The target is a pyridoxamine 5'-phosphate oxidase N-terminal domain-containing protein.

Target sequence: MNQQILDFIKNERVGVLAVEMLDGSPHAATVHIANTENPLQFFFETYKDYRKSESLFGRDKSRASLVVGCNEQNRQTVQLDGEVRLLKNDEEKKLFEEVYLGKFPEKLEKSKDPKVVFFTFIPNWWRFTGWMKPEGKVVISSEDKQ

Starting minibinder: MVEKLSEDDNYIRFRYDVEVDGKVVAIVELEFDKKAEKFRVLSFEALDGKKYTVMVIGKAVIIRDEDGNTHRLVEFEGELYELKDIDGI

A model of the two together, with the target as the first chain:
Amino acid sequence: MNQQILDFIKNERVGVLAVEMLDGSPHAATVHIANTENPLQFFFETYKDYRKSESLFGRDKSRASLVVGCNEQNRQTVQLDGEVRLLKNDEEKKLFEEVYLGKFPEKLEKSKDPKVVFFTFIPNWWRFTGWMKPEGKVVISSEDKQ
Amino acid sequence: MVEKLSEDDNYIRFRYDVEVDGKVVAIVELEFDKKAEKFRVLSFEALDGKKYTVMVIGKAVIIRDEDGNTHRLVEFEGELYELKDIDGI
Repeated sequence: MNQQILDFIKNERVGVLAVEMLDGSPHAATVHIANTENPLQFFFETYKDYRKSESLFGRDKSRASLVVGCNEQNRQTVQLDGEVRLLKNDEEKKLFEEVYLGKFPEKLEKSKDPKVVFFTFIPNWWRFTGWMKPEGKVVISSEDKQ
Repeated sequence: MVEKLSEDDNYIRFRYDVEVDGKVVAIVELEFDKKAEKFRVLSFEALDGKKYTVMVIGKAVIIRDEDGNTHRLVEFEGELYELKDIDGI
């Protein structure tokens, strides 16, 4: 993924995450997003009794899709397909703390709430659509050779 | 309202009180098979004379009444969570 696209994602605070429920239906919600770049991996928190927890608790991993960006000024967006799951171990929890709480330090107290659970989205496919100089309108995906 | 009734090496049994507007309208007893990771309904008693649909999907149970009220449950690490109809930022 090109650094301009990575910088766009890094600067976005909110995305739309859709998860596969146990009956196969989609369920989408807005989420605060934070990510690593190499590898590209997203981190989140939610309440244990929120509806998306069906997918987080009901499977070891669930199919999901994330959309980052619908800024009318920039008209840039990234679509990502992949999987969500709970954090596996202390190493991932440290990474969550560095990445998610580094981006959202105001969420430190919420992250201590025992009703809050942490999870990750790992993309296996992505597509950027937007305007880049000097090319103009571009579509770039993970399936491209570049 | 969720209550764990019993647990052995293979099964966990729960009672769930279905509530609408703060009133218990049905009582459900559930058995979670730890190996299969799925529920079975042991009993269902409607207290309001209404019809209910109970759907079991692995670790989840969905209860819907004829009025469209939906109750969602999921097992995780030996506990049963009643999920809200909300989700968001």

Every structure and binding outcome here is a computed prediction, not a measurement.

We begin with Lys84Ile and Asp87Ile in the binder's tail. Lys84 forms a salt bridge with target Asp49, while Asp87 hydrogen-bonds to target His27 and pairs with target Lys52. Predicted affinity falls sharply, and no reliable pose emerges, probably because isoleucine cannot replace these polar interactions. The starting design remains our baseline, since only favored variants carry forward.

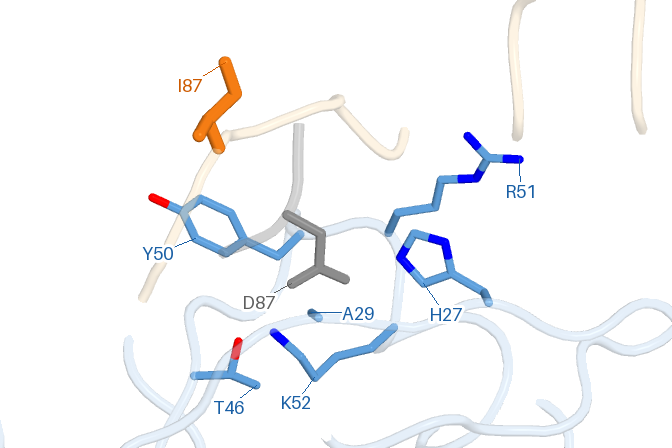
Asp87Ile overlaid on the earlier pose, old side chain gray and new orange, with target residues including His27 and Lys52 in blue. Dashes in these pictures mark polar contacts in a single prediction; the discussion ignores those that don't recur across predictions.

Next come Met55Arg and Gly88Asp. Met55 has no steady partner, and Gly88 only grazes the target around Tyr50. The pair is computed to be favorable and becomes the baseline. Asp88 rests against target Tyr50 and Arg55 brushes target Asp23; either might outweigh the loss of a backbone hydrogen bond at binder Ile89.

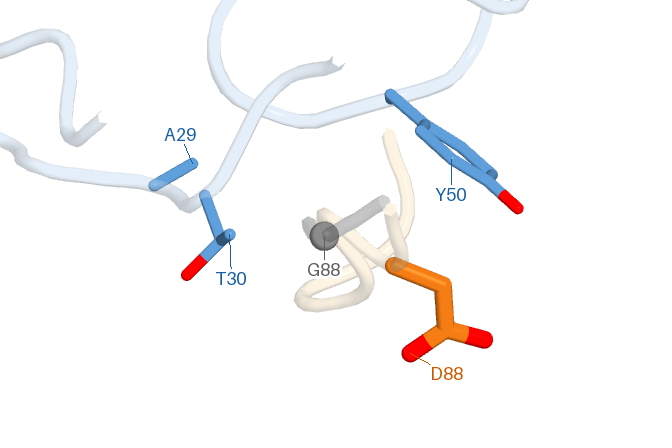
Gly88Asp beside target Ala29, Thr30 and Tyr50.

Now take Ile57Met and Leu83Ile. Ile57 touches target Leu22 and Asp23, and Leu83 lies against target Asp49 and Glu54. The calculation strongly disfavors this variant. Met57 loses target Leu22, and Ile83 trades target Glu54 for Arg51 and Ser53. Both remain hydrophobic, so shape seems to matter.

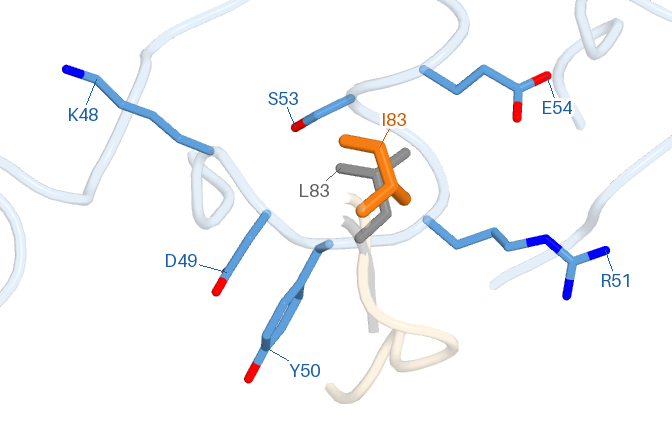
Leu83Ile with target Asp49, Arg51, Ser53 and Glu54.

Val74Pro, Phe76Leu, Lys84Pro and Asp85Glu arrive together. Val74 and Phe76 cover target Phe57, Lys84 bonds backbone to backbone with target Asp49, and Asp85 skims target Arg51. The set is predicted to be very harmful, and its placement is uncertain. Proline lacks a backbone amide hydrogen and could disrupt both strand and tail.

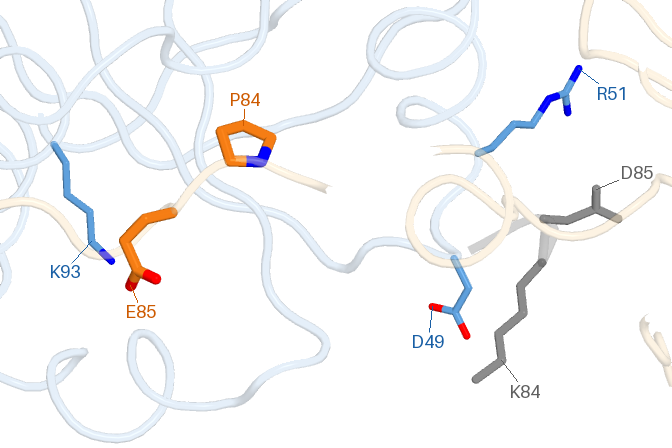
Lys84Pro and Asp85Glu on the earlier pose, near target Asp49, Arg51 and Lys93.

Consider Lys59Ile with Phe76Tyr. Lys59 hydrogen-bonds to the backbone of target Phe57, and Phe76 contacts target Phe57 and Leu86. Predicted affinity falls. Tyr76 keeps both partners, whereas Ile59 touches the target without that hydrogen bond, making it the likelier cause.

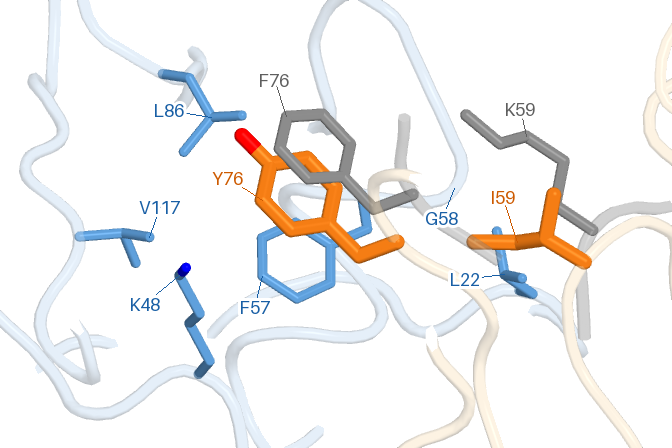
Phe76Tyr and Lys59Ile around target Lys48, Phe57, Gly58 and Leu86.

Phe76Tyr also appears with Glu19Lys, Glu75Val and Ile86Glu. Glu19 has no steady contact, Glu75 grazes target Phe57, and Ile86 touches target Tyr50 and bonds to the backbone of target Arg51. Predicted affinity rises, and all four enter the baseline. Tyr76 keeps the ring's contacts, positions 19 and 75 gain none, and Glu86 sits more loosely than isoleucine did. The contacts do not explain this gain.

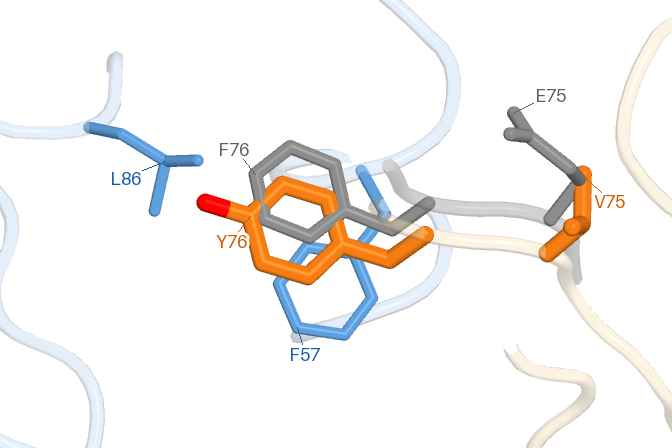
Phe76Tyr and Glu75Val with target Phe57 and Leu86.

The next variant combines Arg55Glu, Val74Ala, Leu83Ile and Asp88Glu. Val74 and Leu83 both touch target Glu54; the other two make only light contact. It is computed to be highly unfavorable. Neither Ala74 nor Ile83 reaches that glutamate, and a new salt bridge to it from binder Arg72 apparently cannot compensate.

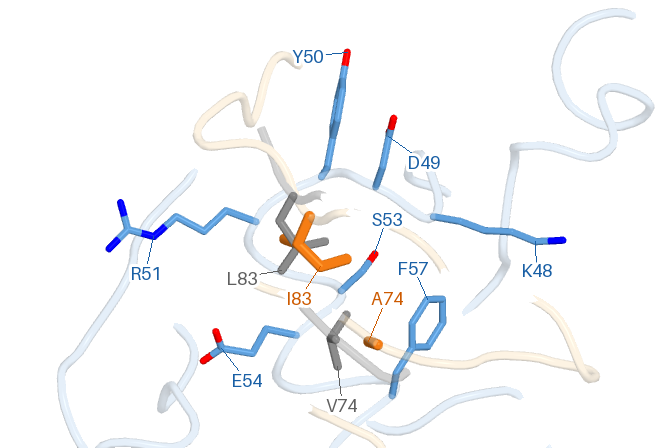
Leu83Ile and Val74Ala with target Asp49, Arg51, Glu54 and Phe57.

What about Arg72Phe, Asp85Glu and Asp87Lys? Arg72 and Asp85 lie near target Arg51, and Asp87 engages target His27 and Lys52. Predicted affinity drops steeply. Phe72 stays against target Arg51 and Glu85 loses touch, while Lys87 merely brushes target Tyr50. Reversing the charge that faced a target lysine is the likeliest cost.

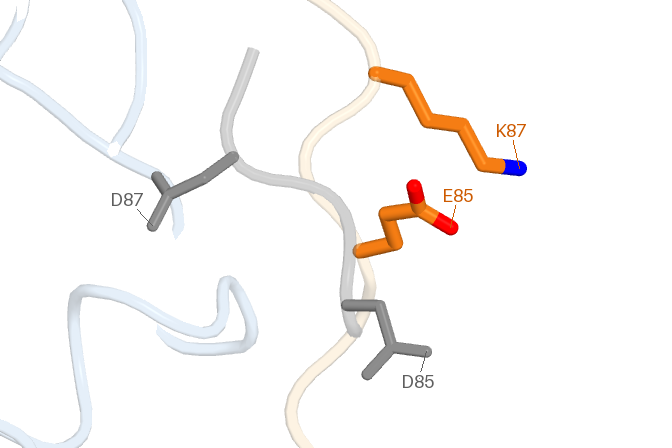
Asp87Lys and Asp85Glu, with the old binder overlaid on the new pose and no target residue within drawing range.

We turn to Tyr16Phe, Gly58Met, Arg72Leu and Leu83Ile. Tyr16 and Gly58 lack steady contacts, Arg72 meets target Arg51, and Leu83 spans target Asp49 and Glu54. The calculation heavily disfavors the set and yields no dependable pose. Removing a like-charge pairing is apparently not enough, though the cause remains unresolved.

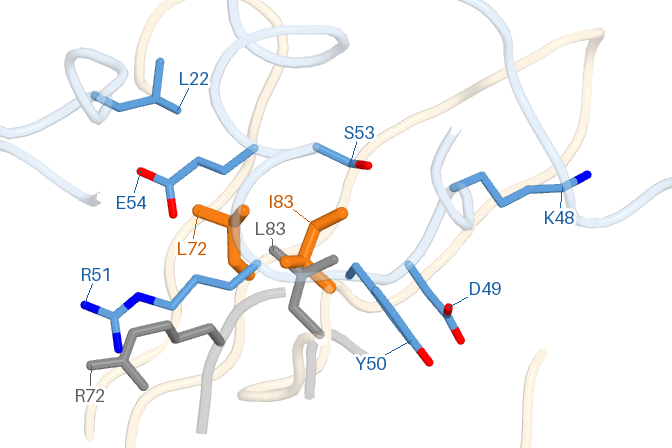
Leu83Ile and Arg72Leu near target Leu22, Asp49, Arg51 and Glu54.

Leu83Tyr, Glu86Phe and Ile89Tyr put rings in the tail. Leu83 has its usual partners, Glu86 makes only glancing contact, and Ile89 nestles against target Val14, Thr30, Val31 and His32. The combination is predicted to be very harmful. Tyr83 and Phe86 gain hydrogen bonds, but Tyr89 loses target Val31, and binder Lys59 loses its bond to the target backbone. Bulk may distort the fit, though the contacts give no clear answer.

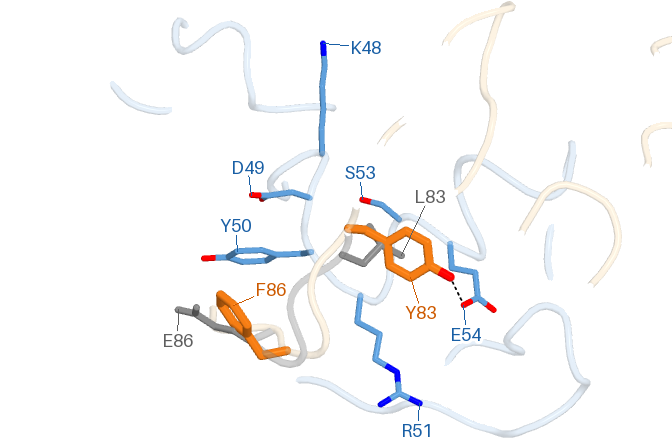
Leu83Tyr and Glu86Phe with target Asp49, Tyr50, Arg51 and Glu54.

Now pair Val74Phe with Ile89Tyr. Val74 lies on target Glu54 and Phe57, and Ile89 on the target strand around Val31. Predicted affinity plunges, and the binder cannot be placed reliably. One or both sites may lack room for a ring.

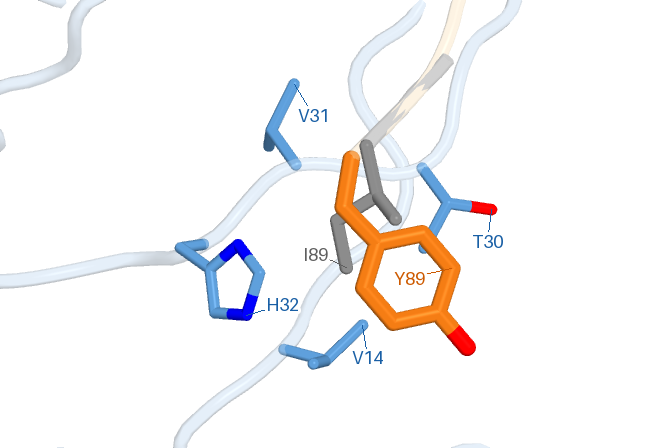
Ile89Tyr with target Val14, Thr30, Val31 and His32.

Next are Tyr16Asn, Phe39His and Asp87Glu. Of the old residues, only Asp87 steadily contacts the target, notably at His27, Ala29 and Lys52. The calculation favors this variant, which becomes the baseline. Glu87 makes just a backbone hydrogen bond to target Tyr50, and binder Glu86 takes over the vacated site. Binder Ala60, Ile62 and Arg72 gain contacts too. This rearrangement plausibly explains the gain, but no single mutation can be credited.

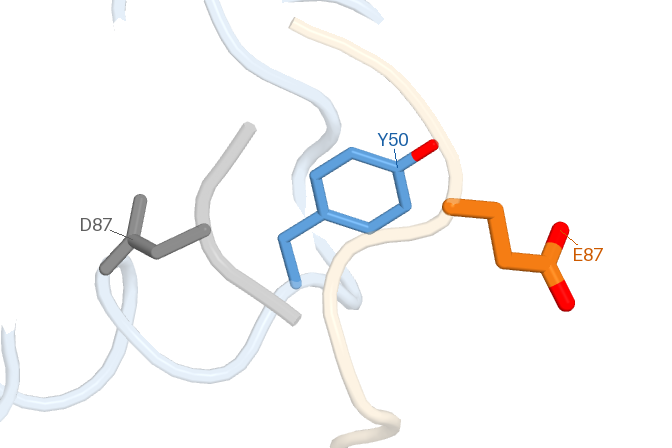
Asp87Glu near target Tyr50, with the old binder overlaid on the new pose.

Take Arg55Met with Leu83Ile. Arg55 brushes target Asp23, and Leu83 now touches target Asp49, Tyr50, Arg51 and Glu54. The pair is computed to be strongly unfavorable. Met55 keeps its light contact, but Ile83 again misses target Glu54, and binder Lys84 loses a backbone bond to target Arg51. Isoleucine branches closer to the backbone than leucine, which may unsettle the tail.

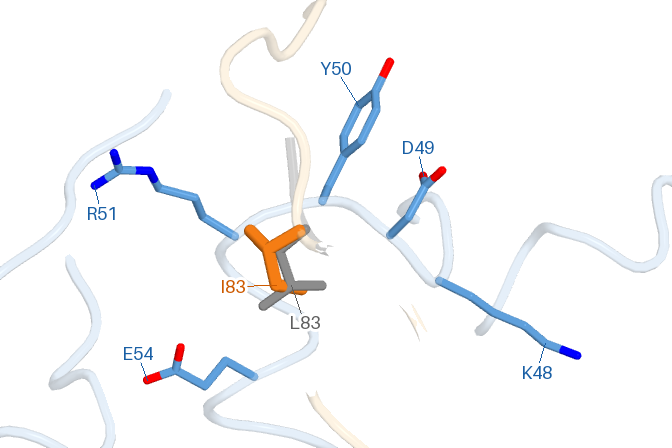
Leu83Ile with target Asp49, Tyr50, Arg51 and Glu54.

Then come Lys84Met and Glu87Asp. Lys84 pairs with target Asp49, and Glu87's backbone bonds to target Tyr50. Predicted affinity falls. Met84 keeps the backbone bonds but cannot form the salt bridge. Asp87 turns to target Thr30, and binder Glu86 loses target His27 and Ala29. Either loss could account for the decline.

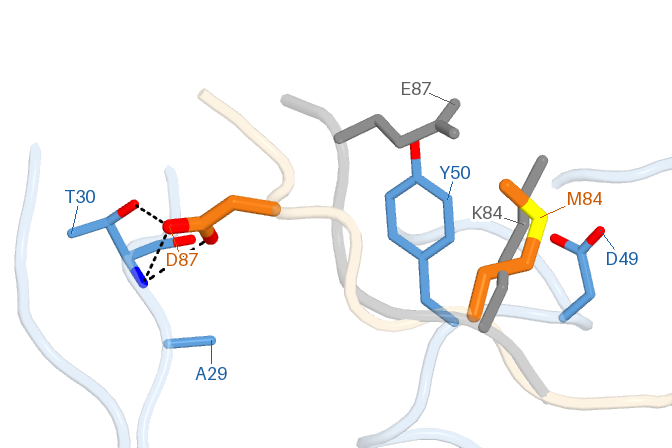
Lys84Met and Glu87Asp with target Ala29, Thr30, Asp49 and Tyr50.

Arg55Lys and Tyr81Val alter a light contact with target Asp23 and a firmer one with target Lys48. They are predicted to be very harmful. Lys55 has no steady partner, and Val81 shifts to target Asp49. Valine may be too short to replace the ring, though contacts elsewhere also disappear.

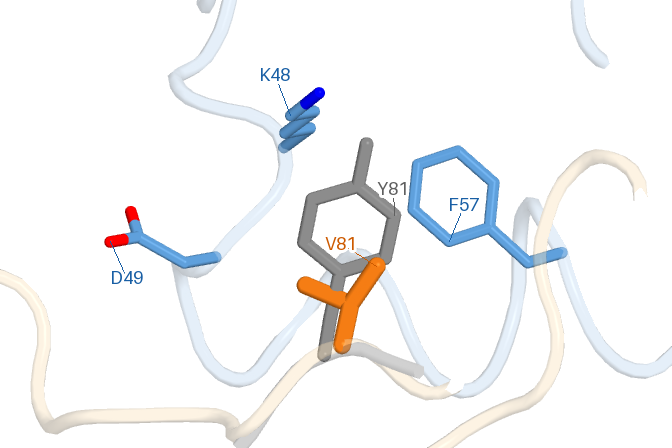
Tyr81Val with target Lys48, Asp49 and Phe57.

Consider Leu83Gln, Lys84Arg, Glu86Tyr and Ile89Gln, at positions touching target Glu54, Asp49, Lys52 and Val31, respectively. The variant is strongly disfavored by the calculation, with no trustworthy pose. Losing two hydrophobic side chains and an acid probably leaves the tail poorly anchored.

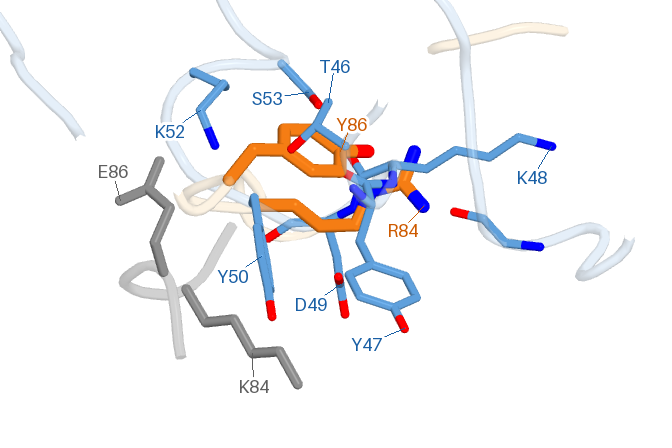
Glu86Tyr and Lys84Arg on the earlier pose, near target Asp49, Tyr50 and Lys52.

Another variant carries Ile57Leu, Ala60Tyr, Lys84His and Asp85Tyr. Ile57 touches target Leu22, Ala60 touches target Glu54, and Lys84 and Asp85 pair with target Asp49 and Arg51. Predicted affinity falls a long way, and the pose is uncertain. Lost salt bridges and crowding at binder position 60 are both plausible causes.

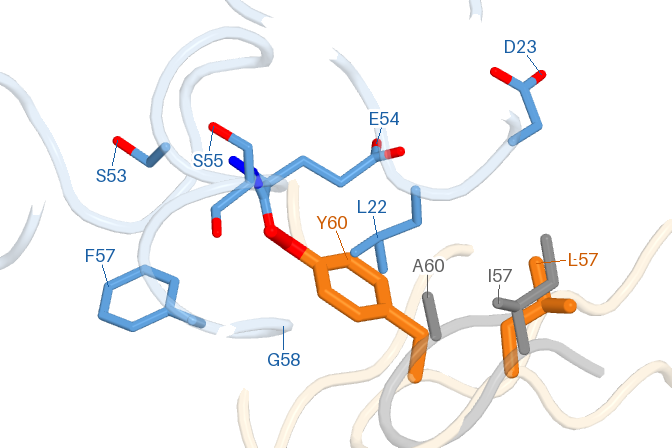
Ala60Tyr and Ile57Leu near target Leu22, Asp23, Glu54 and Phe57.

Now take Arg55Gly, Asp85Glu and Glu86Lys. Arg55 grazes target Asp23, Asp85 pairs with target Arg51, and Glu86 holds target His27 and Lys52. The set is computed to be highly unfavorable, and no convincing complex forms. Lys86 would bring positive charge to a site that seems to prefer an acid.

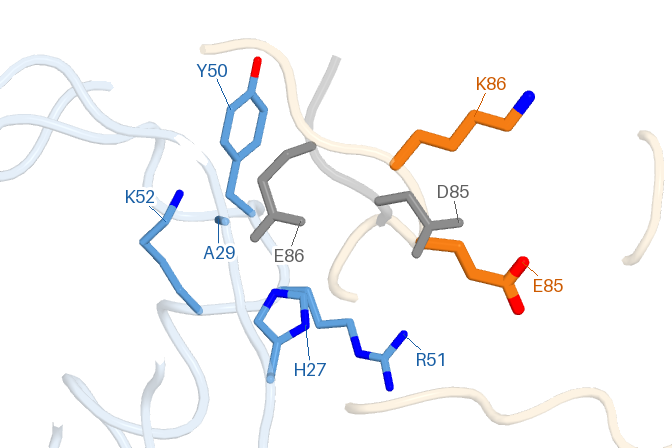
Glu86Lys and Asp85Glu with target His27, Arg51 and Lys52.

The best design overall carries Tyr16Asn, Glu19Lys, Phe39His, Met55Arg, Glu75Val, Phe76Tyr, Ile86Glu, Asp87Glu and Gly88Asp. Its predicted affinity is far above the starting design's, and its interface is modelled with confidence.

Final sequence: MVEKLSEDDNYIRFRNDVKVDGKVVAIVELEFDKKAEKHRVLSFEALDGKKYTVRVIGKAVIIRDEDGNTHRLVVYEGELYELKDEEDI

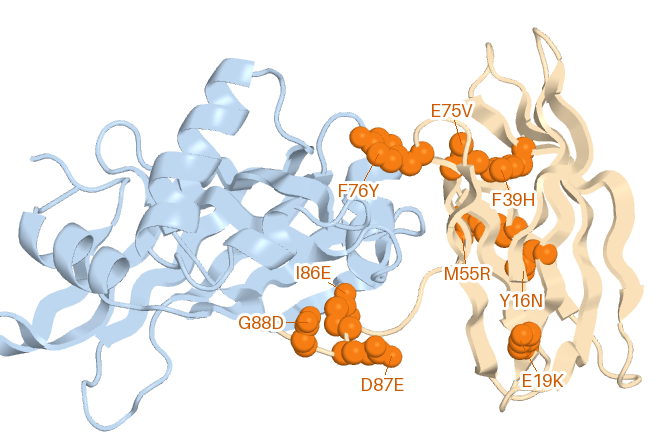
The final complex, target pale blue and binder pale orange, with side chains that differ from the start as orange spheres.

So what does this target want? The predictions favor a binder tail with matching charges: an acid reaching target His27 and Lys52, from position 86 or 87, Lys84 facing target Asp49, and Asp85 facing target Arg51. In the best design, binder Asp88 also engages target Tyr50 and Lys110.

Around those charges, they favor closely fitted side chains: Leu83 reaching target Glu54, Ile89 on target Val31, Ile57 on target Leu22, Val74 and an aromatic residue at 76 on target Phe57, and Tyr81 on target Lys48. Binder Lys59 adds a hydrogen bond to the target backbone.

Because the mutations always come in groups, each preference is an inference. Still, the predictions argue against reversing the tail's acidic charges, removing Lys84, introducing proline at 74 or 84, putting rings at 74 or 89, and even the seemingly mild exchange of Leu83 for isoleucine.